Q: The target is a bacterial ferrous iron transporter FeoA-like domain-containing protein.

Target sequence: MQAINLTDLKHGKDAQILEISKTLPGVQEKLIAMGILPGKTISLLHSFPSYVFQIGHSRFAVDHEIASAISIKMLEI

Starting minibinder: PEERELLEEARRALSSEDLLRLFRSVLEVMRREPPPPEPEFEYIFLPRDGSEFRLPDAANIRAIARALQ

Computed backbone of the complex, before any changes:
């Protein structure tokens, strides 16, 4: 099973970021600069119509296109 | 002082339907949560056009929401 992305995560679930896709011009660099990095724990707070997620002390709101660039692995605990 | 400039910048930015949609989703998160007693989170909005809009706390979000109503 390859990677799933943030759009596959259900509301109220936590995941670990695996990688950030380069498919959107300039988006990977911007996300990395903001601390959206492989290894970080990401908590999904809202998934419709837009995605709101939390990493540390920052909350991010993005659309589907950007959310799909964030490859994740689900966490059970 | 800062609130007036914030509201002017926010009104300009939120004329974008994409950014407004993100902002409304953040408002939904805030409606579901009780306010925390400690310092809260910074809020960052990243619409697909690559622009960036940042708010340092929930008070700014609430001020903008009031001005939009």
């Amino acid at each position: 099973m390859q990677a799933i992305n943030l759009t596959d995560l259900k509301h109220g679930k936590d995941a670990q970021i695996l990688e950030i896709s380069k498919t959107l011009p300039g988006v990977q660099e911007k996300l990395i600069a903001m601390g959206i990095l492989p290894g970080k724990t990401i908590s999904l707070l809202h998934s419709f119509p837009s995605y709101v997620f939390q990493i540390g002390h920052s909350r991010f709101a993005v659309d589907h296109e950007i959310a799909s660039a964030i490859s994740i692995k689900m966490l059970e605990i | 002082p800062e609130e007036r400039e914030l509201l002017e910048e926010a009104r300009r930015a939120l004329s974008s339907e994409d950014l407004l949609r993100l902002f409304r989703s953040v408002l939904e998160v805030m409606r579901r949560e009780p306010p925390p007693p400690e310092p809260e989170f910074e809020y960052i909005f990243l619409p697909r056009d690559g622009s960036e809009f940042r708010l340092p706390d929930a008070a700014n979000i609430r001020a903008i929401a009031r001005a939009l109503q």

All structures and binding outcomes here are computed predictions, not measurements.

Is the variant with binder replacements Leu22 to Asn and Glu40 to Ala a better binder than the start?

A: Yes, it is predicted to be better, and it becomes the template, the best design so far, on which further replacements are made. In helix 2, Leu22 rests against target Ala61, Val62 and Asp63. Asn keeps the first two contacts and adds hydrogen bonds to target Ser50 and the Ala61 backbone, which suggests a polar side chain suits this spot. Ala40, in a binder loop, only grazes target His57, but the two effects cannot be separated.

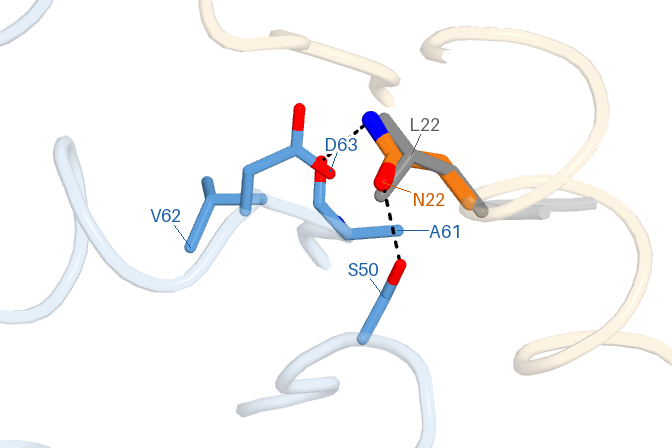
Leu22 to Asn, with the old side chain gray, the new one orange, and target Ser50, Ala61, Val62 and Asp63 blue. Here and below, any dashes link polar atoms that lie close in one sampled model; the text goes by what most predictions agree on, which may be fewer bonds.

Q: Do Arg32 to Met, Phe41 to Tyr and Arg48 to Tyr reduce binding?

A: Yes, predicted binding drops sharply. Met32 loses arginine's hydrogen bonds to target Leu45 and His46. Tyr41 trades packing against target Gln54, His57 and Arg59 for a backbone hydrogen bond to Ser58. In another loop, position 48 shifts its packing from the target's acidic Asp63 and Glu65 to Leu24, Val27 and Ile66. The lost polar contacts may outweigh the new hydrophobic ones.

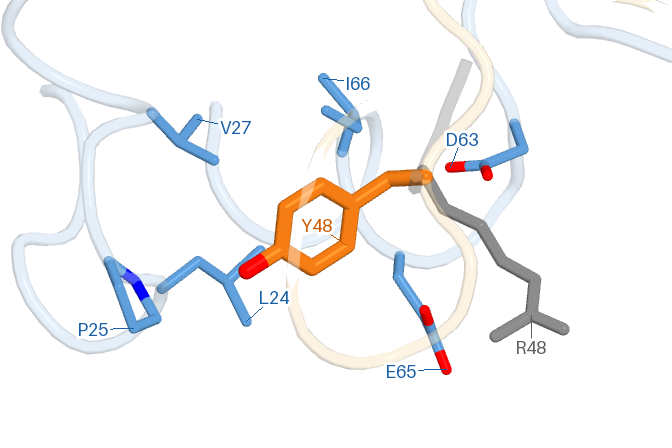
Arg48 to Tyr, with target Leu24, Val27, Asp63, Glu65 and Ile66.

Q: Would Arg48 to His with Arg54 to Val make binding worse or better?

A: Worse, by prediction. His48 gains a hydrogen bond to target Asp63 and touches Ile66 instead of Glu65, while Val54 loses a faint contact with target Met34. A mostly neutral histidine may suit that acidic patch less than arginine does.

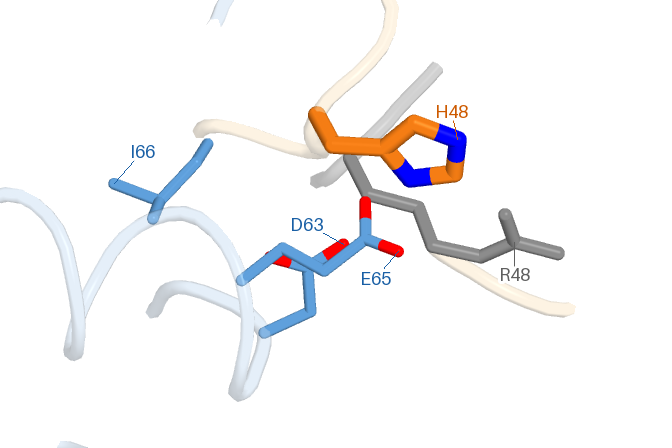
Arg48 to His, with target Asp63, Glu65 and Ile66.

Q: Consider Asn22 to Arg, Val26 to Ile and Phe45 to Tyr. Do they raise, lower or preserve binding?

A: They lower predicted binding greatly, and no reliable bound arrangement emerges. In the template, these residues meet target Ser50, Val52, Ala61 and Val62. Each replacement is larger, so crowding is plausible.

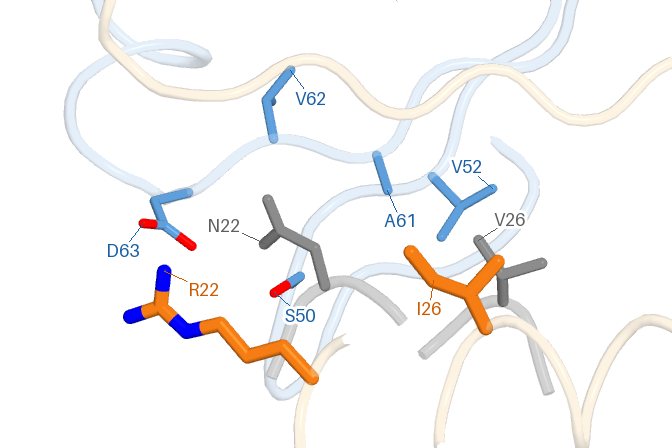
Asn22 to Arg and Val26 to Ile, overlaid on the template's pose beside target Ser50, Val52 and Ala61.

Q: Does the variant with Asp18 to Asn, Arg21 to Tyr and Arg32 to His bind better than the template?

A: No, it is predicted to be far poorer. Asn18 removes a negative charge near target Asp63, but Tyr21 gives up a salt bridge to that residue while still touching target Pro49. His32 loses the hydrogen bonds to target Leu45 and His46. Easing the repulsion apparently cannot cover these losses along helix 2.

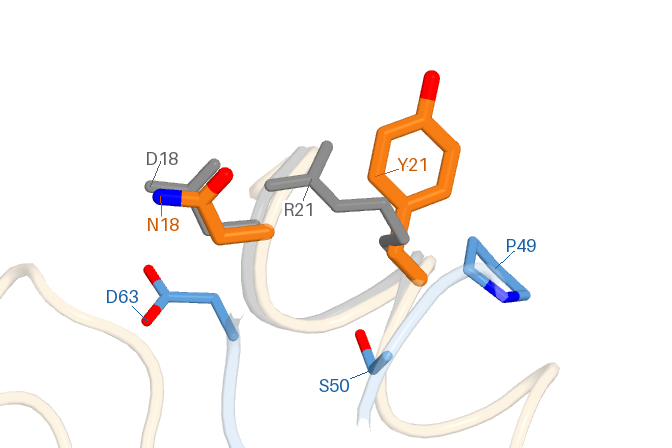
Arg21 to Tyr and Asp18 to Asn, with target Pro49, Ser50 and Asp63.

Q: Do Asp18 to Glu and Leu46 to Ile weaken binding?

A: Yes, the computed loss is large. Glu18 leaves a negative charge beside target Asp63. In strand 1, Ile46 keeps its backbone bond to target Ala61 and adds contact with Val62, but binder Ile44 loses target Met34, and binder Arg21 and Arg48 lose bonds to Asp63. Isoleucine branches close to the backbone, which may alter how the strand sits.

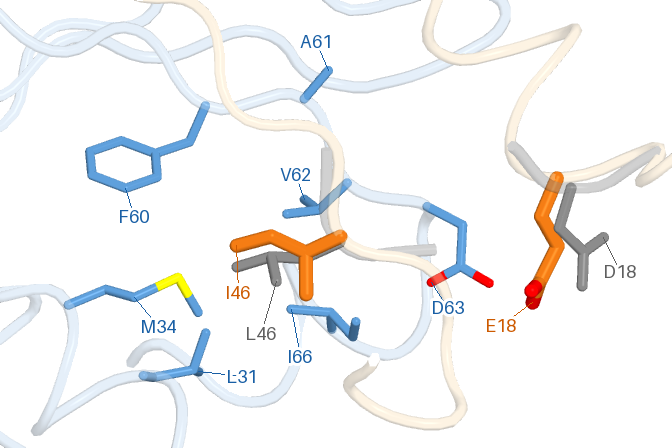
Leu46 to Ile and Asp18 to Glu, with target Met34, Ala61, Val62 and Asp63.

Q: Would Glu9 to Arg, Phe41 to Tyr and Pro47 to Gly make the binder worse or better?

A: Better in the predictions, and this becomes the template. Arg9, in helix 1, has no lasting target contact. Tyr41 lies against target Gln54, His57 and Arg59 as phenylalanine does, and Gly47, like proline, brushes target Ile66. Binder Leu46 moves from target Met34 to Ile66, and two salt bridges disappear, so the contacts do not explain the gain.

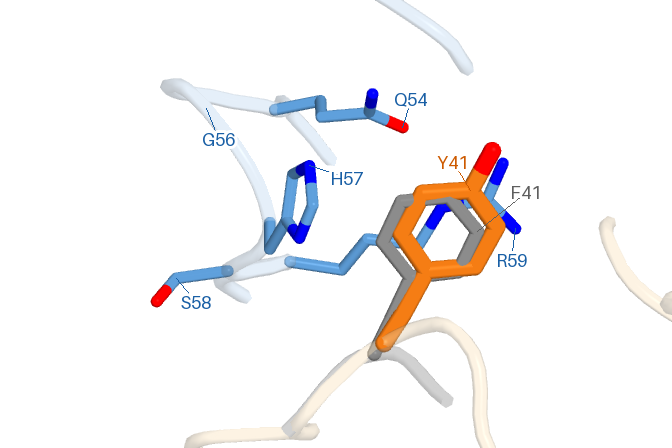
Phe41 to Tyr, with target Gln54, His57 and Arg59.

Q: Take Arg32 to Leu, Tyr41 to Gln and Ile44 to Tyr. Is binding raised, lowered or preserved?

A: Predicted binding is roughly preserved, and the template stays. Arg32 only skims the target in this template, so leucine may have little to lose. Gln41 hydrogen-bonds to target Gln54. Tyr44 retains isoleucine's packing against target Met34, Ser58 and Phe60 and its backbone bonds to Arg59 and Ala61, suggesting room for a ring.

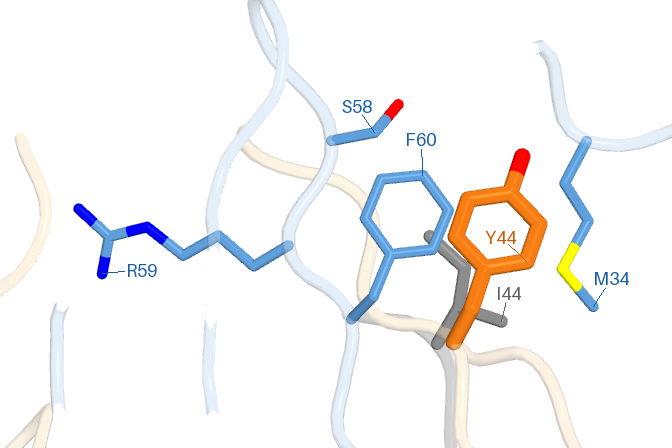
Ile44 to Tyr, with target Met34, Ser58, Arg59 and Phe60.

Q: Is the variant with Asn22 to Ser, Arg32 to Lys and Leu46 to Glu a better binder?

A: No, it is expected to be poorer. The shorter Ser22 still bonds to target Ser50 but loses the hydrogen bond to the Ala61 backbone. Lys32 remains marginal. Glu46 touches target Met34 in place of Lys30 and Ile66, and its charge is probably unwelcome on that largely hydrophobic surface.

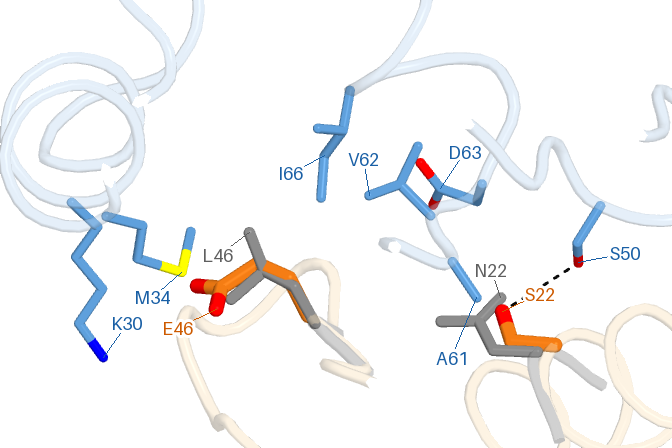
Leu46 to Glu and Asn22 to Ser, with target Lys30, Met34, Ser50, Ala61 and Ile66.

Q: Do Glu42 to Lys and Glu52 to Tyr reduce binding?

A: No, modelled binding holds about level, and neither is kept. Position 42 pairs with target His57 and Arg59 through its backbone, and those bonds survive the charge reversal. In strand 2, Tyr52 exchanges a salt bridge with target Lys30 for contact with Met34, while binder Arg48 gains a bridge to target Asp63, perhaps compensating.

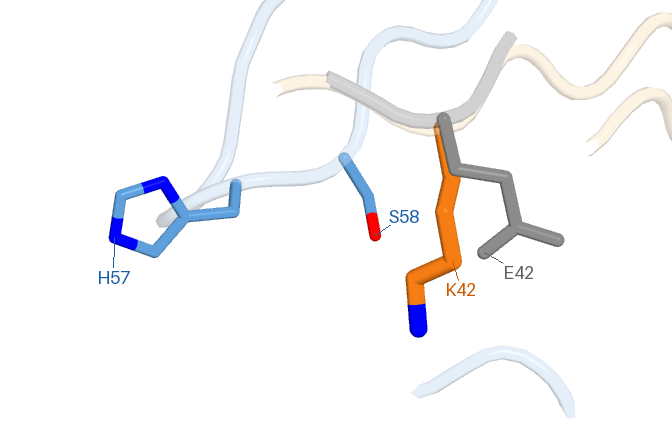
Glu42 to Lys, with target His57 and Ser58.

Q: Would Asn22 to Gln, Ala40 to Glu and Leu46 to Ile leave binding worse or better?

A: Much worse, as computed. Gln22 carries the same amide on a longer arm and loses the side-chain hydrogen bonds to target Ser50 and Ala61, so reach seems to matter. Glu40 still only grazes target His57. Ile46 touches more of the target's hydrophobic surface, but binder Ile44 again loses target Met34.

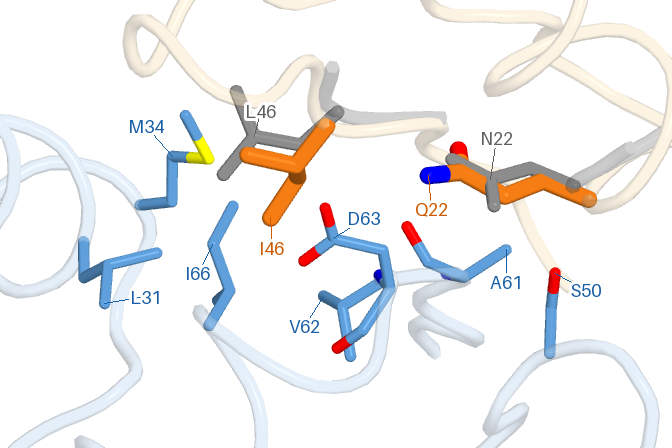
Leu46 to Ile and Asn22 to Gln, with target Leu31, Met34, Ser50 and Ala61.

Q: Consider Arg21 to Trp, Glu42 to Trp and Phe45 to Asn. Does binding rise, fall or hold?

A: It is predicted to fall steeply, with no trustworthy placement of the binder. In the template, Arg21 touches target Pro49, Glu42 pairs with the target's strand, and Phe45 covers target Ala61. Losing that hydrophobic cover could be costly, as could either bulky tryptophan.

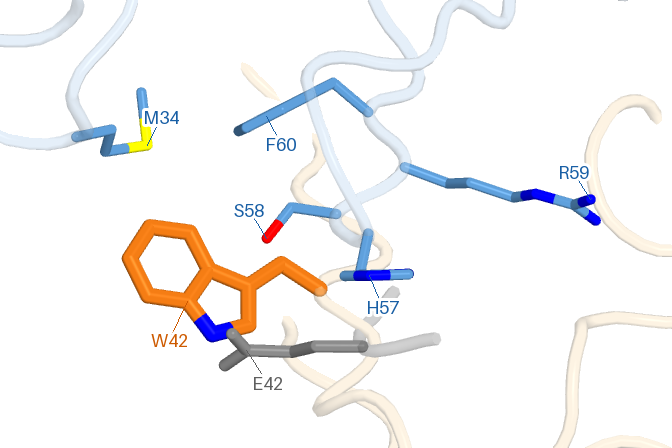
Glu42 to Trp, with target His57, Ser58, Arg59 and Phe60.

Q: Does the variant with Asn22 to Phe and Glu42 to Pro improve on the template?

A: No, its predicted binding is far poorer. Phe22 sits against target Ser50, Ala61 and Val62 without asparagine's hydrogen bonds, and binder Val26 loses target Val52. Proline has no backbone amide hydrogen, which fits Pro42 losing the bond to target His57 while keeping the one to Arg59.

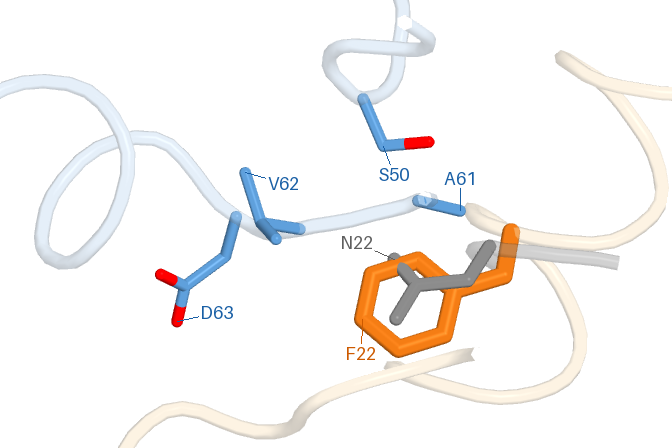
Asn22 to Phe, with target Ser50, Ala61 and Val62.

Q: Do Arg21 to Gln, Glu28 to Tyr and Phe45 to Arg reduce binding?

A: Yes, severely in the predictions, and the pose is too uncertain to give new contacts. The original residues rest on target Pro49, His46 and Ala61, respectively. This uncertainty accompanies Tyr, Asn and Arg at binder position 45, pointing to a need for phenylalanine, although none is tested alone.

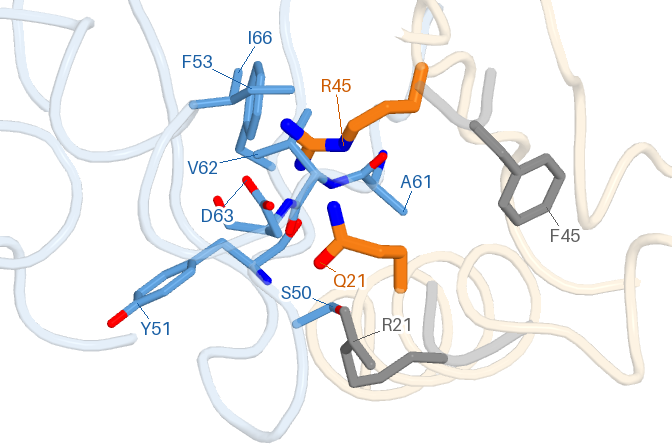
Phe45 to Arg and Arg21 to Gln, overlaid on the template's pose beside target Ser50, Ala61 and Asp63.

Q: Would Arg32 to Trp with Arg54 to Met make binding worse or better?

A: Far worse, by prediction. The arginines make only glancing contacts, Arg32 with target Leu45 and His46 and Arg54 with target Met34, and neither replacement keeps them. Such small changes do not account for so large a drop.

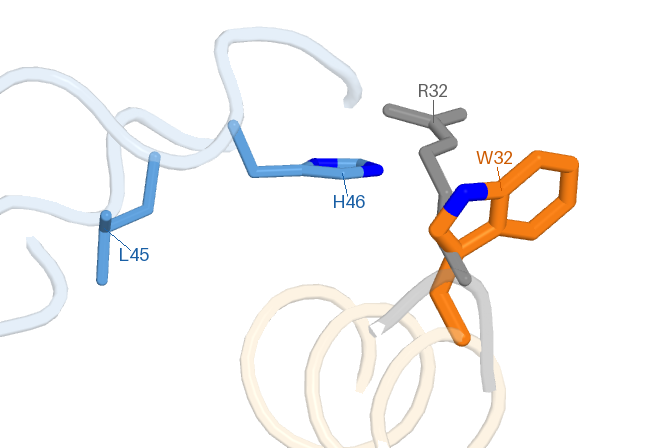
Arg32 to Trp, with target Leu45 and His46.

Q: Take Glu8 to Arg and Glu42 to Ala. Do they raise, lower or preserve binding?

A: They raise predicted binding, and both enter the template. Position 8, in helix 1, has no stable target contact either way, and Ala42 keeps the backbone bonds to target His57 and Arg59. Elsewhere, binder Glu33 and Arg48 gain salt bridges to target Arg59 and Asp63, respectively, and binder Leu46 regains target Met34. The benefit may therefore be indirect.

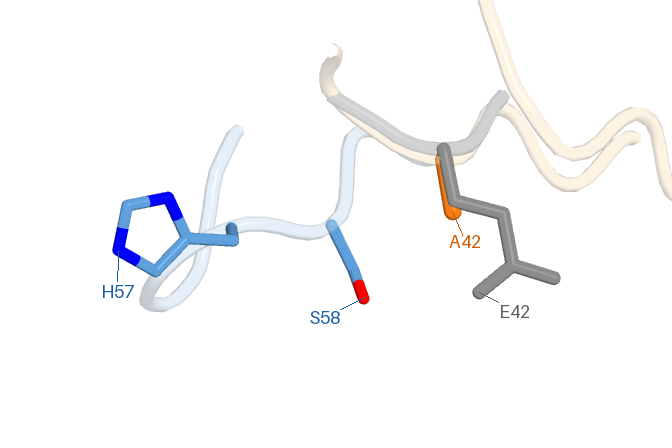
Glu42 to Ala, with target His57 and Ser58.

Q: Is the variant with Asp18 to Glu, Leu46 to Ile and Glu52 to Ser better than this template?

A: No, it is modelled as a poorer binder. Glu18 presses against the like-charged target Asp63. Ile46 keeps target Leu31 and Met34 but loses Lys30 and Ile66. Ser52 offers target Lys30 a hydrogen bond in place of a salt bridge, probably a weaker link.

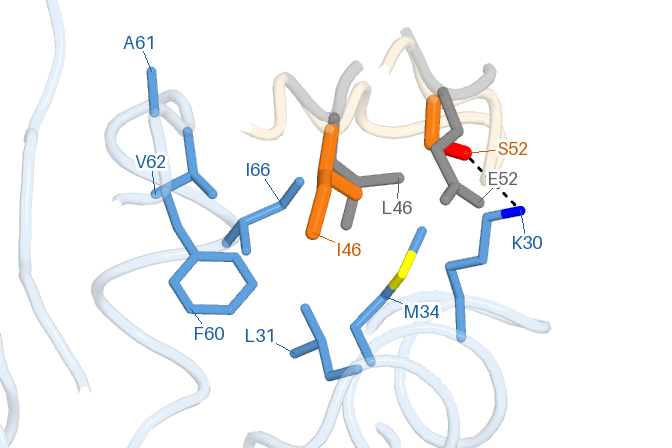
Leu46 to Ile and Glu52 to Ser, with target Lys30, Leu31, Met34 and Ile66.

Q: Do Asp18 to Glu and Leu46 to Ile reduce binding with binder Glu52 left in place?

A: Yes, predicted binding still falls, so the loss does not require Ser52. Glu18 again meets target Asp63, while Ile46 gives up target Lys30 and Leu31 and picks up Val62. Repulsion, altered packing or both could be responsible.

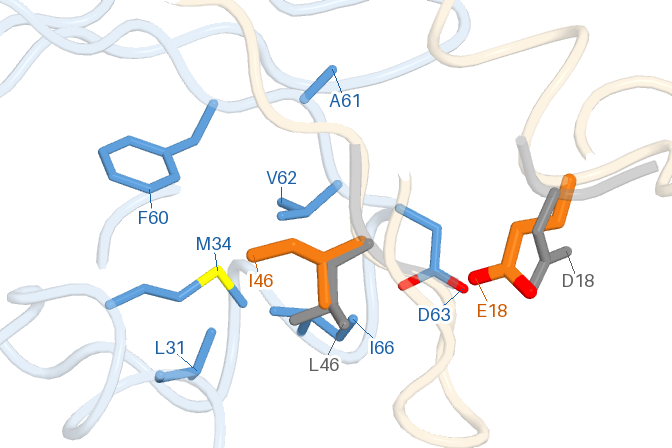
Leu46 to Ile and Asp18 to Glu, with target Leu31, Met34, Val62, Asp63 and Ile66.

Q: Which design is best overall?

A: The one carrying Glu8 to Arg, Glu9 to Arg, Leu22 to Asn, Glu40 to Ala, Phe41 to Tyr, Glu42 to Ala and Pro47 to Gly. It is predicted to bind far better than the start, with a confidently modelled interface.

Its sequence: PEERELLRRARRALSSEDLLRNFRSVLEVMRREPPPPEPAYAYIFLGRDGSEFRLPDAANIRAIARALQ

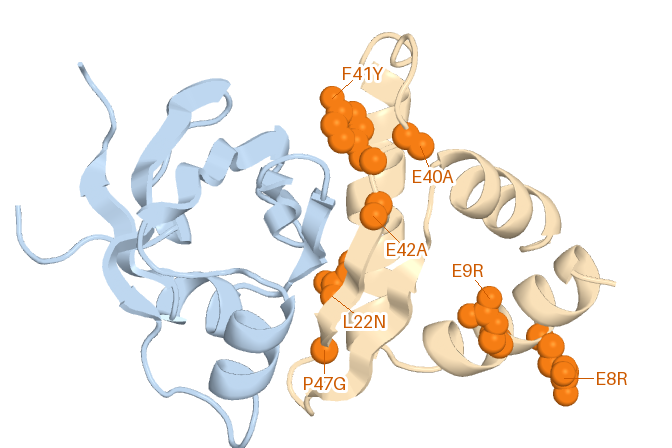
The final complex, with the target pale blue, the binder pale orange and side chains that differ from the start as orange spheres.

Q: What does this target want from a binder?

A: The predictions favor a strand whose positions 42, 44 and 46 pair with the backbone of target His57, Arg59 and Ala61. Side-chain preferences are inferences, since the replacements come in groups. Binder position 42 accepts Ala, Glu or Lys, and 44 takes Ile or Tyr against target Met34 and Phe60. Phe is favored at 45, over target Ala61, and Leu at 46, against the target's helices.

In helix 2, the favored binder has Asn22 bonding to target Ser50 and Ala61, small hydrophobic Val26 and Val29 on target Val52, and Arg32 reaching target Leu45 and His46. Around these, binder Glu33, Arg48 and Glu52 complement the charges of target Arg59, Asp63 and Lys30.

The predictions argue against proline or tryptophan at binder position 42, replacing Asn22 or Phe45, putting Ile or Glu at 46, and giving up Arg48 beside the target's acidic patch.